Scientist: The binder covers a mostly helical surface, where two leucines lie among polar and charged side chains. The target is a DUF892 family protein from Chloroflexota.

Target sequence: MSELYDRITSQPGSLERLIKRIPGFSGYLDKKARRTADRMLRDHIADELSQRITRLTQIENTLLNNGGLSYMSKTSSAKSKLQLFRDLIKTSAPGYSGIMEAIKIGPDEMDKLYSFDEALIAYADKFDGALNTLAKAATDKTGIDEAIAALDALTIEANNAYSLRDDVLTNLSKSV

Starting minibinder: QPPSEEDRKAVRLMQRLTLDYHELKKADPERARQAAAEARELIRRYPSPRVRELFERFQEVEAQ

Co-folded model of the target and the binder:
């Protein structure tokens, strides 16, 4: 767990990269705009994750059609944890974000916030890659268990990354 | 107003219980049953909208 925090914060986040990825995202420098920026980020990530969940359902149908009932318990478990990650992000009300309470956020803290924002977005990309691997394994009828295990591990890591970001935001409200 | 610290902790605990249930369902059914019982007690004590929504996810997992 502490290794995940270090991995995420080892590369400083970039407002410019976030703006390119999320239409309308303006960052957290302007306190008046923080609620809108937070909503833009959360809605974008939740939408991308919903697409990944739909893709996983399609792959489950492929596995079922190929006679893969034995995999459904494992893929259902991974899908549920992916849905949990999406639900946590989707239901993060602005009042849960310490960003709304902080008067001033220093440059180093800002970089860390953007690092976590980028990490959460990056999980959608990582899920896409894991789903591509699983889809190929389903077609080839080889490597399916390994692909599911990799997807499952990614869902756990993503949930942990959400928790770490939540801790960072909470500490900002306390420093106000 | 920020949400209560109690609500934040309850949401985080429900997340952890859901993850624990997935890990323990086959490996340690007794511990999985304990996690499910704790989740039910959690929603009873802290029935905020966020906690309620996450508990619905937990129930879907249990039914599988």
């Amino acid at each position: 767990m502490s290794e995940l925090y270090d991995r995420i914060t080892s590369q400083p986040g970039s407002l410019e990269r976030l703006i390119k990825r999320i239409p309308g995202f303006s960052g957290y420098l302007d306190k008046k705009a923080r609620r809108t920026a937070d909503r833009m980020l959360r809605d974008h990530i939740a939408d991308e994750l919903s697409q990944r969940i739909t893709r996983l359902t399609q792959i489950e149908n492929t596995l079922l059609n190929n006679g893969g009932l034995s995999y459904m318990s494992k893929t259902s478990s991974a899908k549920s944890k992916l849905q949990l990650f999406r639900d946590l992000i989707k239901t993060s009300a602005p009042g849960y974000s310490g960003i709304m309470e902080a008067i001033k956020i220093g440059p180093d803290e800002m970089d860390k916030l953007y690092s976590f924002d980028e990490a959460l977005i990056a999980y959608a990309d990582k899920f896409d890659g894991a789903l591509n691997t699983l889809a190929k394994a389903a077609t080839d009828k080889t490597g399916i268990d390994e692909a599911i295990a990799a997807l499952d591990a990614l869902t756990i890591e993503a949930n942990n990354a959400y928790s770490l970001r939540d801790d960072v935001l909470t500490n900002l409200s306390k420093s106000v | 107003q920020p949400p209560s610290e109690e609500d934040r902790k309850a949401v985080r605990l429900m997340q952890r219980l859901t993850l624990d249930y997935h890990e323990l369902k086959k490996a340690d059914p007794e511990r999985a049953r304990q996690a499910a019982a704790e989740a039910r007690e959690l929603i009873r004590r802290y029935p905020s909208p966020r906690v309620r929504e996450l508990f619905e996810r937990f129930q879907e997992v249990e039914a599988q």

Colleague: Nothing here comes from an assay; all structures and effects on binding are a model's predictions. Each round makes one swap in the parent sequence, the best binder so far.

Scientist: Binder R57, in helix 3, forms a salt bridge with target D87 and a hydrogen bond with Q83, near the like-charged R86. Does R57->Y make this a better binder?

Colleague: No, a far worse one is predicted, with no reliable bound arrangement. Tyrosine has no positive charge, so the lost salt bridge is a likely cause.

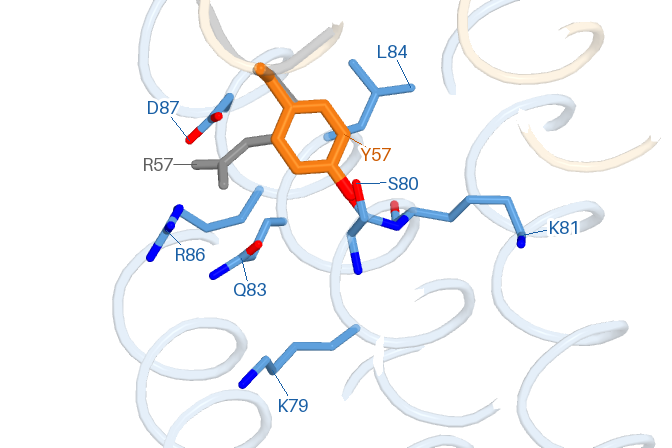
R57->Y overlaid on the parent's pose near target Q83, R86 and D87, with the old side chain gray, the new one orange and target residues blue. Only one of the repeated predictions is pictured each time, with dashes for its possible hydrogen bonds; the text goes by what most predictions agree on, which may be fewer bonds.

Scientist: Binder L19, in helix 1, rests against target K81, L84 and N159. Does L19->A improve recognition of the target?

Colleague: No, predicted recognition worsens sharply, and the binder's placement becomes uncertain. Alanine is probably too small to fill leucine's space.

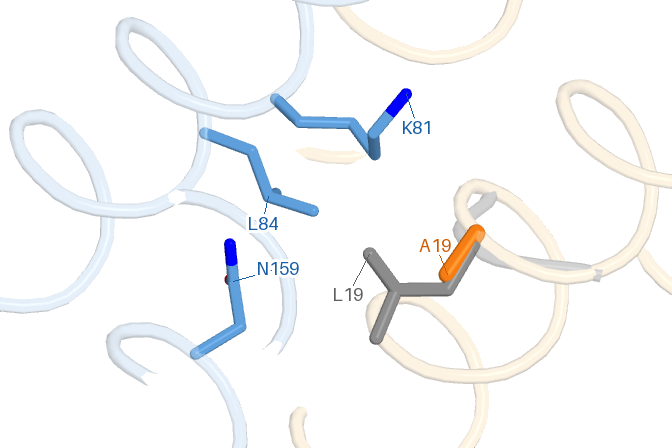
L19->A overlaid on the parent's pose, with target K81, L84 and N159.

Scientist: Binder P3, in the opening loop, touches target G95. Might P3->M make this a weaker binder?

Colleague: Yes, much weaker in the prediction, and no convincing complex emerges. Proline's rigid ring may hold the loop against the target as flexible methionine cannot.

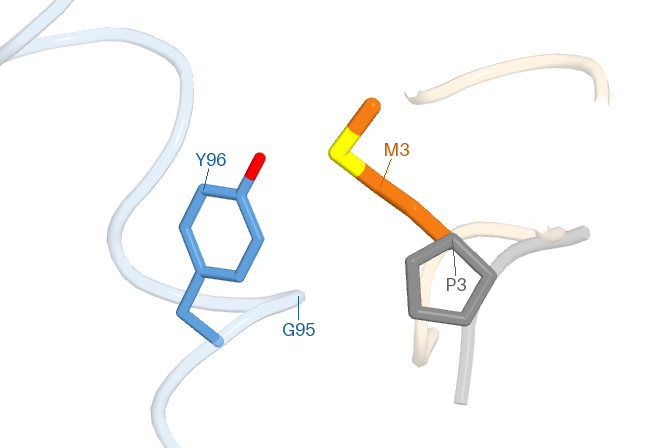
P3->M beside target G95 and Y96.

Scientist: Back to L19 and its packing against target K81, L84 and N159. Can I order L19->I without worrying about losing binding?

Colleague: No, binding is expected to drop. Isoleucine touches the same residues, but binder H22 trades its hydrogen bond to target S80 for packing, and binder E23 pairs with target K81 while nearing the like-charged D152. Branching closer to the backbone may disturb the fit.

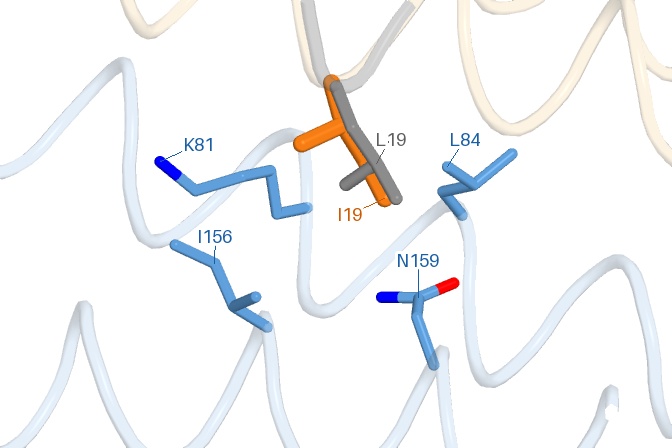
L19->I among target K81, L84, I156 and N159.

Scientist: Binder R12, in helix 1, lies against target S163 and forms salt bridges with D166 and D167. Is R12->Y worse at binding than the parent sequence?

Colleague: Yes, it is predicted to be far worse, with no trustworthy pose. That acidic pair probably needs a positive partner.

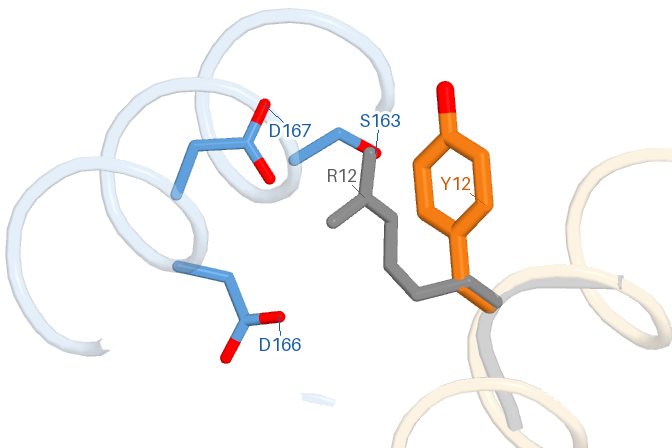
R12->Y overlaid on the parent's pose, with target S163, D166 and D167.

Scientist: Binder E53, in helix 3, only grazes target T91. Does E53->L make this a better binder?

Colleague: Yes, the model says it does, and the swap joins the parent sequence. Leucine settles against target D87. The gain may come from that packing, from removing a negative charge near an aspartate, or both.

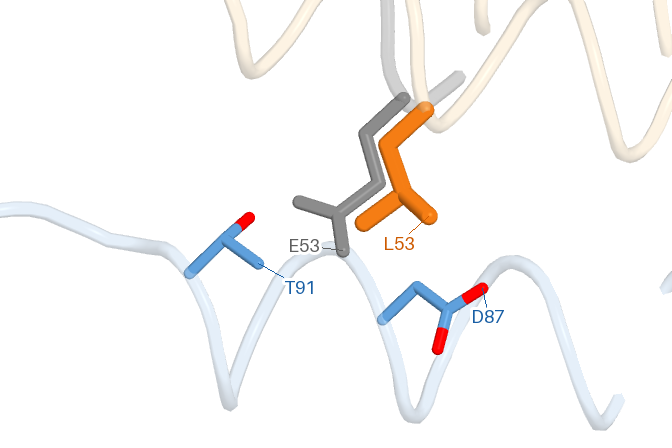
E53->L beside target D87 and T91.

Scientist: Binder V11, in helix 1, just brushes target L88. Does V11->L improve recognition?

Colleague: No, computed recognition worsens. Leucine only skims target L88, T91 and S92. Binder Q64 gains contact with target S76, but binder R50 loses its hydrogen bond to target Y162, so the extra bulk may be nudging R50 aside.

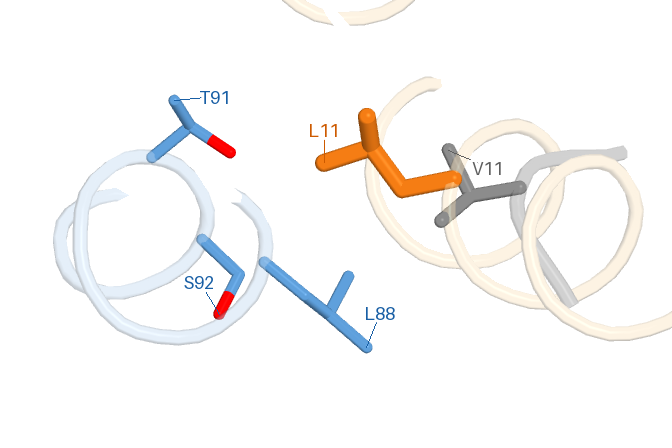
V11->L near target L88, T91 and S92.

Scientist: With L53 in place, binder R57 still pairs with target D87, close to R86. Could you tell me whether R57->Y weakens binding in this background?

Colleague: Yes, predicted binding is far weaker, and again the binder cannot be placed reliably. The nearby leucine apparently cannot substitute for the charge pair.

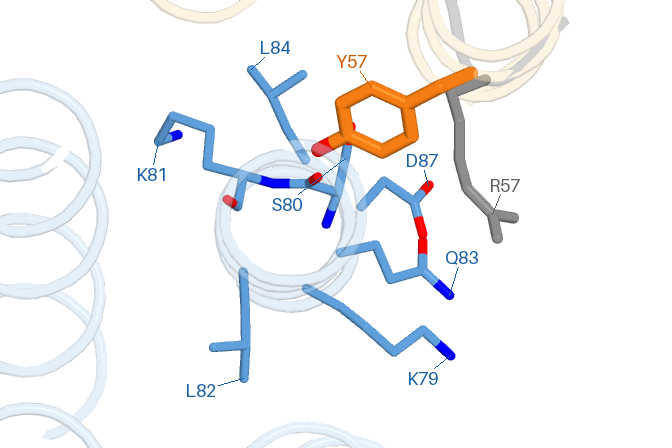
R57->Y overlaid on the parent's pose, with target Q83, L84 and D87.

Scientist: Binder V61, in helix 3, makes only glancing contact with target S80. Can I order V61->A without losing binding?

Colleague: Yes, binding is expected to improve, so A61 joins L53 in the parent sequence. Alanine makes no lasting target contact, while binder R57 now leans on target L84. A smaller side chain may let the helix settle, though the contacts don't establish that.

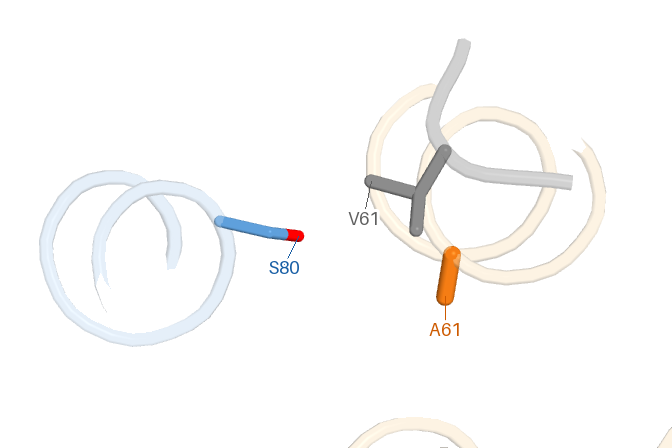
V61->A near target S80.

Scientist: Binder K26, in a loop, scarcely reaches target S73. Is K26->N worse at binding than the parent sequence?

Colleague: No, it is predicted to be about equivalent, and K26 stays. Asparagine has no consistent target partner, suggesting a peripheral position. Binder R57 also loses its contact with target L84, so that contact alone probably doesn't explain the previous gain.

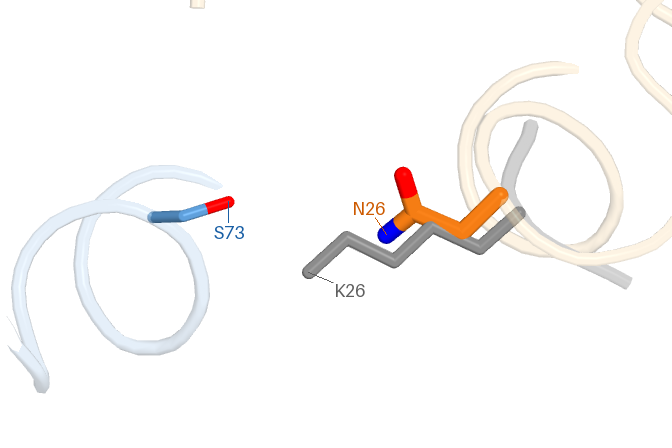
K26->N near target S73.

Scientist: Binder R16, in helix 1, hydrogen-bonds to target N160. Does R16->A make this a better binder?

Colleague: No, a much worse one, as modelled. Alanine keeps no stable contact, and the binder shifts on the target. Arginine's long reach to N160 may help fix its orientation.

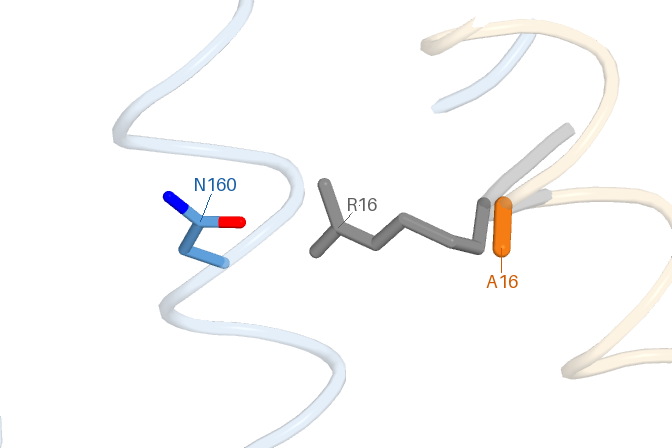
R16->A beside target N160.

Scientist: Binder R8, in helix 1, forms a salt bridge with target D166 and touches T170. Does R8->L improve recognition?

Colleague: No, recognition is predicted to worsen. Leucine loses both contacts and merely brushes target P94 and G95. The acidic patch seems to favor a second positive side chain alongside binder R12.

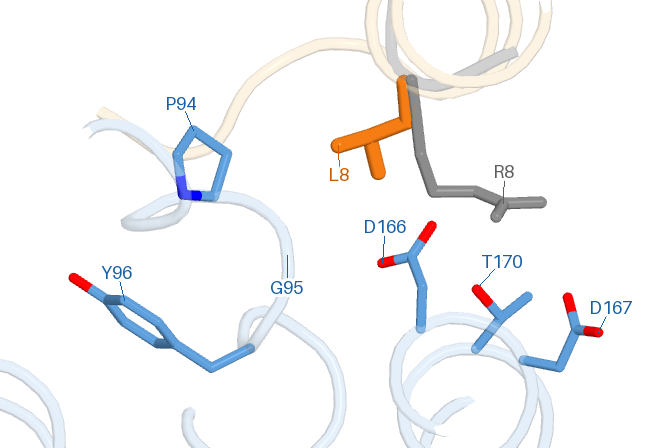
R8->L with target P94, G95, D166 and T170.

Scientist: Binder R12 still meets target S163, D166 and D167. I wonder whether R12->K makes this a weaker binder.

Colleague: Not weaker, just about equivalent in the prediction, so R12 stays. Lysine keeps both salt bridges and hydrogen-bonds to target S163, including its backbone, while binder Q15 loses its bond to that serine. Set beside the tyrosine result, this suggests that charge is what matters here.

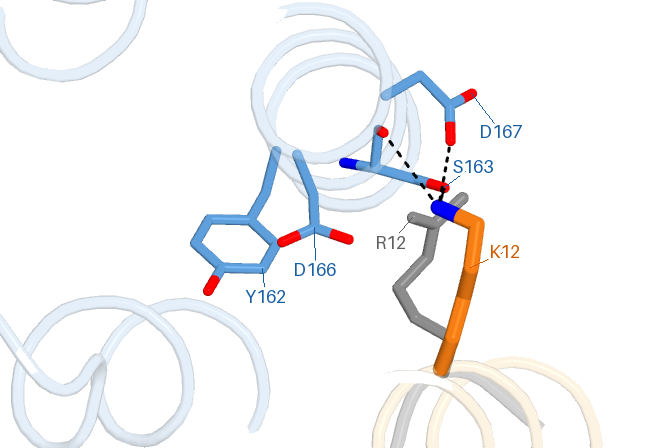
R12->K with target S163, D166 and D167.

Scientist: Can I order L19->M, at the leucine nestled against target K81, L84 and N159, without worrying about binding?

Colleague: No, modelled binding drops. Methionine keeps those partners and adds target I156, so the contacts don't explain the loss. Its more flexible chain may cost more to hold in place.

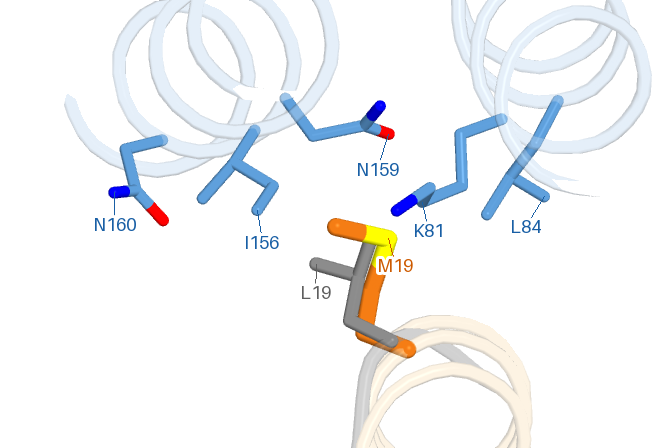
L19->M among target K81, L84, I156 and N159.

Scientist: Binder Q15, in helix 1, touches target L88 and hydrogen-bonds to S163 and to both side chain and backbone of N159. Is Q15->V worse at binding than the parent sequence?

Colleague: Yes, far worse by prediction. Valine still touches L88, but its side chain cannot make those bonds. Binder R8, R12 and L19 also lose contacts with target D166, S163 and L84, respectively, so glutamine probably helps seat the whole helix.

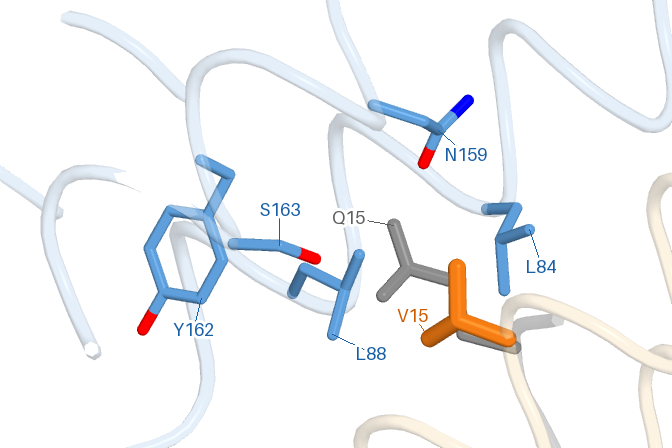
Q15->V with target L88, N159 and S163.

Scientist: Binder L19 has polar target neighbors, K81 and N159, as well as L84. Does L19->Q make this a better binder?

Colleague: No, it is computed to be far worse, with no dependable docking. Together with the alanine, isoleucine and methionine results, that suggests the site needs both leucine's nonpolar character and its shape.

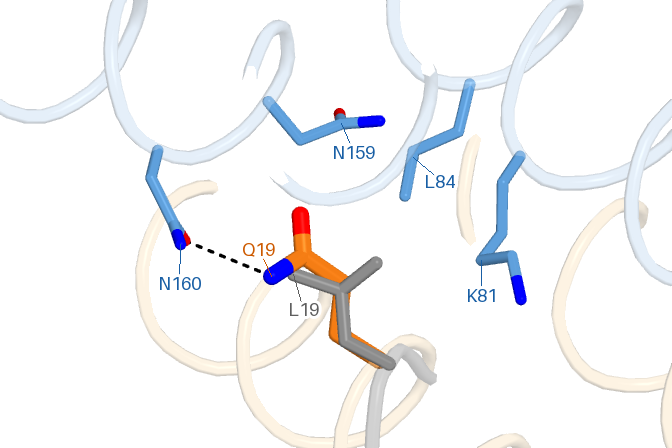
L19->Q overlaid on the parent's pose, with target K81, L84 and N159.

Scientist: Binder R50, in helix 3, hydrogen-bonds to the target backbone at L88 and T91 and to the T91 and Y162 side chains, while lying against T91 and S92. Does R50->A improve recognition?

Colleague: No, predicted recognition worsens. Alanine only grazes T91 and S92, and losing arginine's hydrogen-bond network is the likely cost.

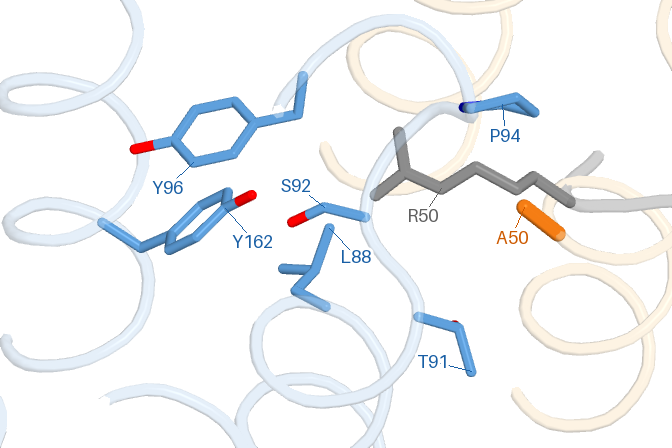
R50->A with target L88, T91, S92 and Y162.

Scientist: Which design comes out best overall?

Colleague: The one carrying E53->L/V61->A. It is predicted to bind far better than the start, with a confidently modelled interface.

Final sequence: QPPSEEDRKAVRLMQRLTLDYHELKKADPERARQAAAEARELIRRYPSPRVRLLFERFQEAEAQ

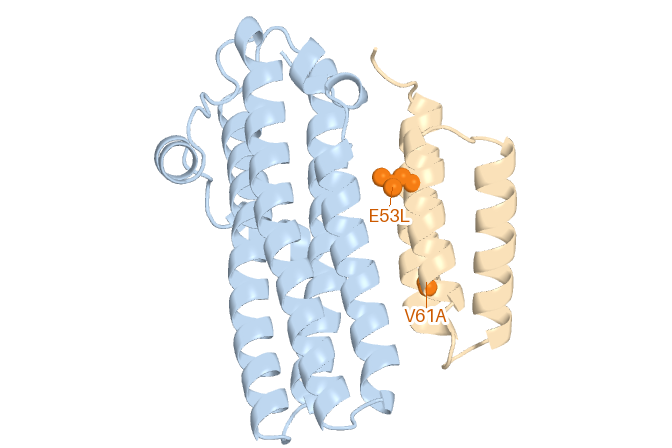
The final complex, with the target pale blue, the binder pale orange and the E53->L/V61->A side chains as orange spheres.

Scientist: So what does this target want from a binder?

Colleague: Along binder helix 1, the predictions favor positive charges facing target D166 and D167: arginine at 8, and arginine or lysine at 12. They favor hydrogen bonds from Q15 and R16 to target N159 and N160, and leucine specifically at 19, against target L84. On helix 3, they favor R50 for its bonds around target T91, R57 opposite target D87, leucine over glutamate at 53, and alanine over valine at 61. Binder T18, H22 and L54 also line the interface, though no swap tests them.

They argue against replacing those charged or hydrogen-bonding anchors with nonpolar or aromatic side chains, exchanging proline for methionine at 3, or enlarging valine to leucine at 11. Both predicted gains come at positions that initially made little contact with the target, with the anchors left in place.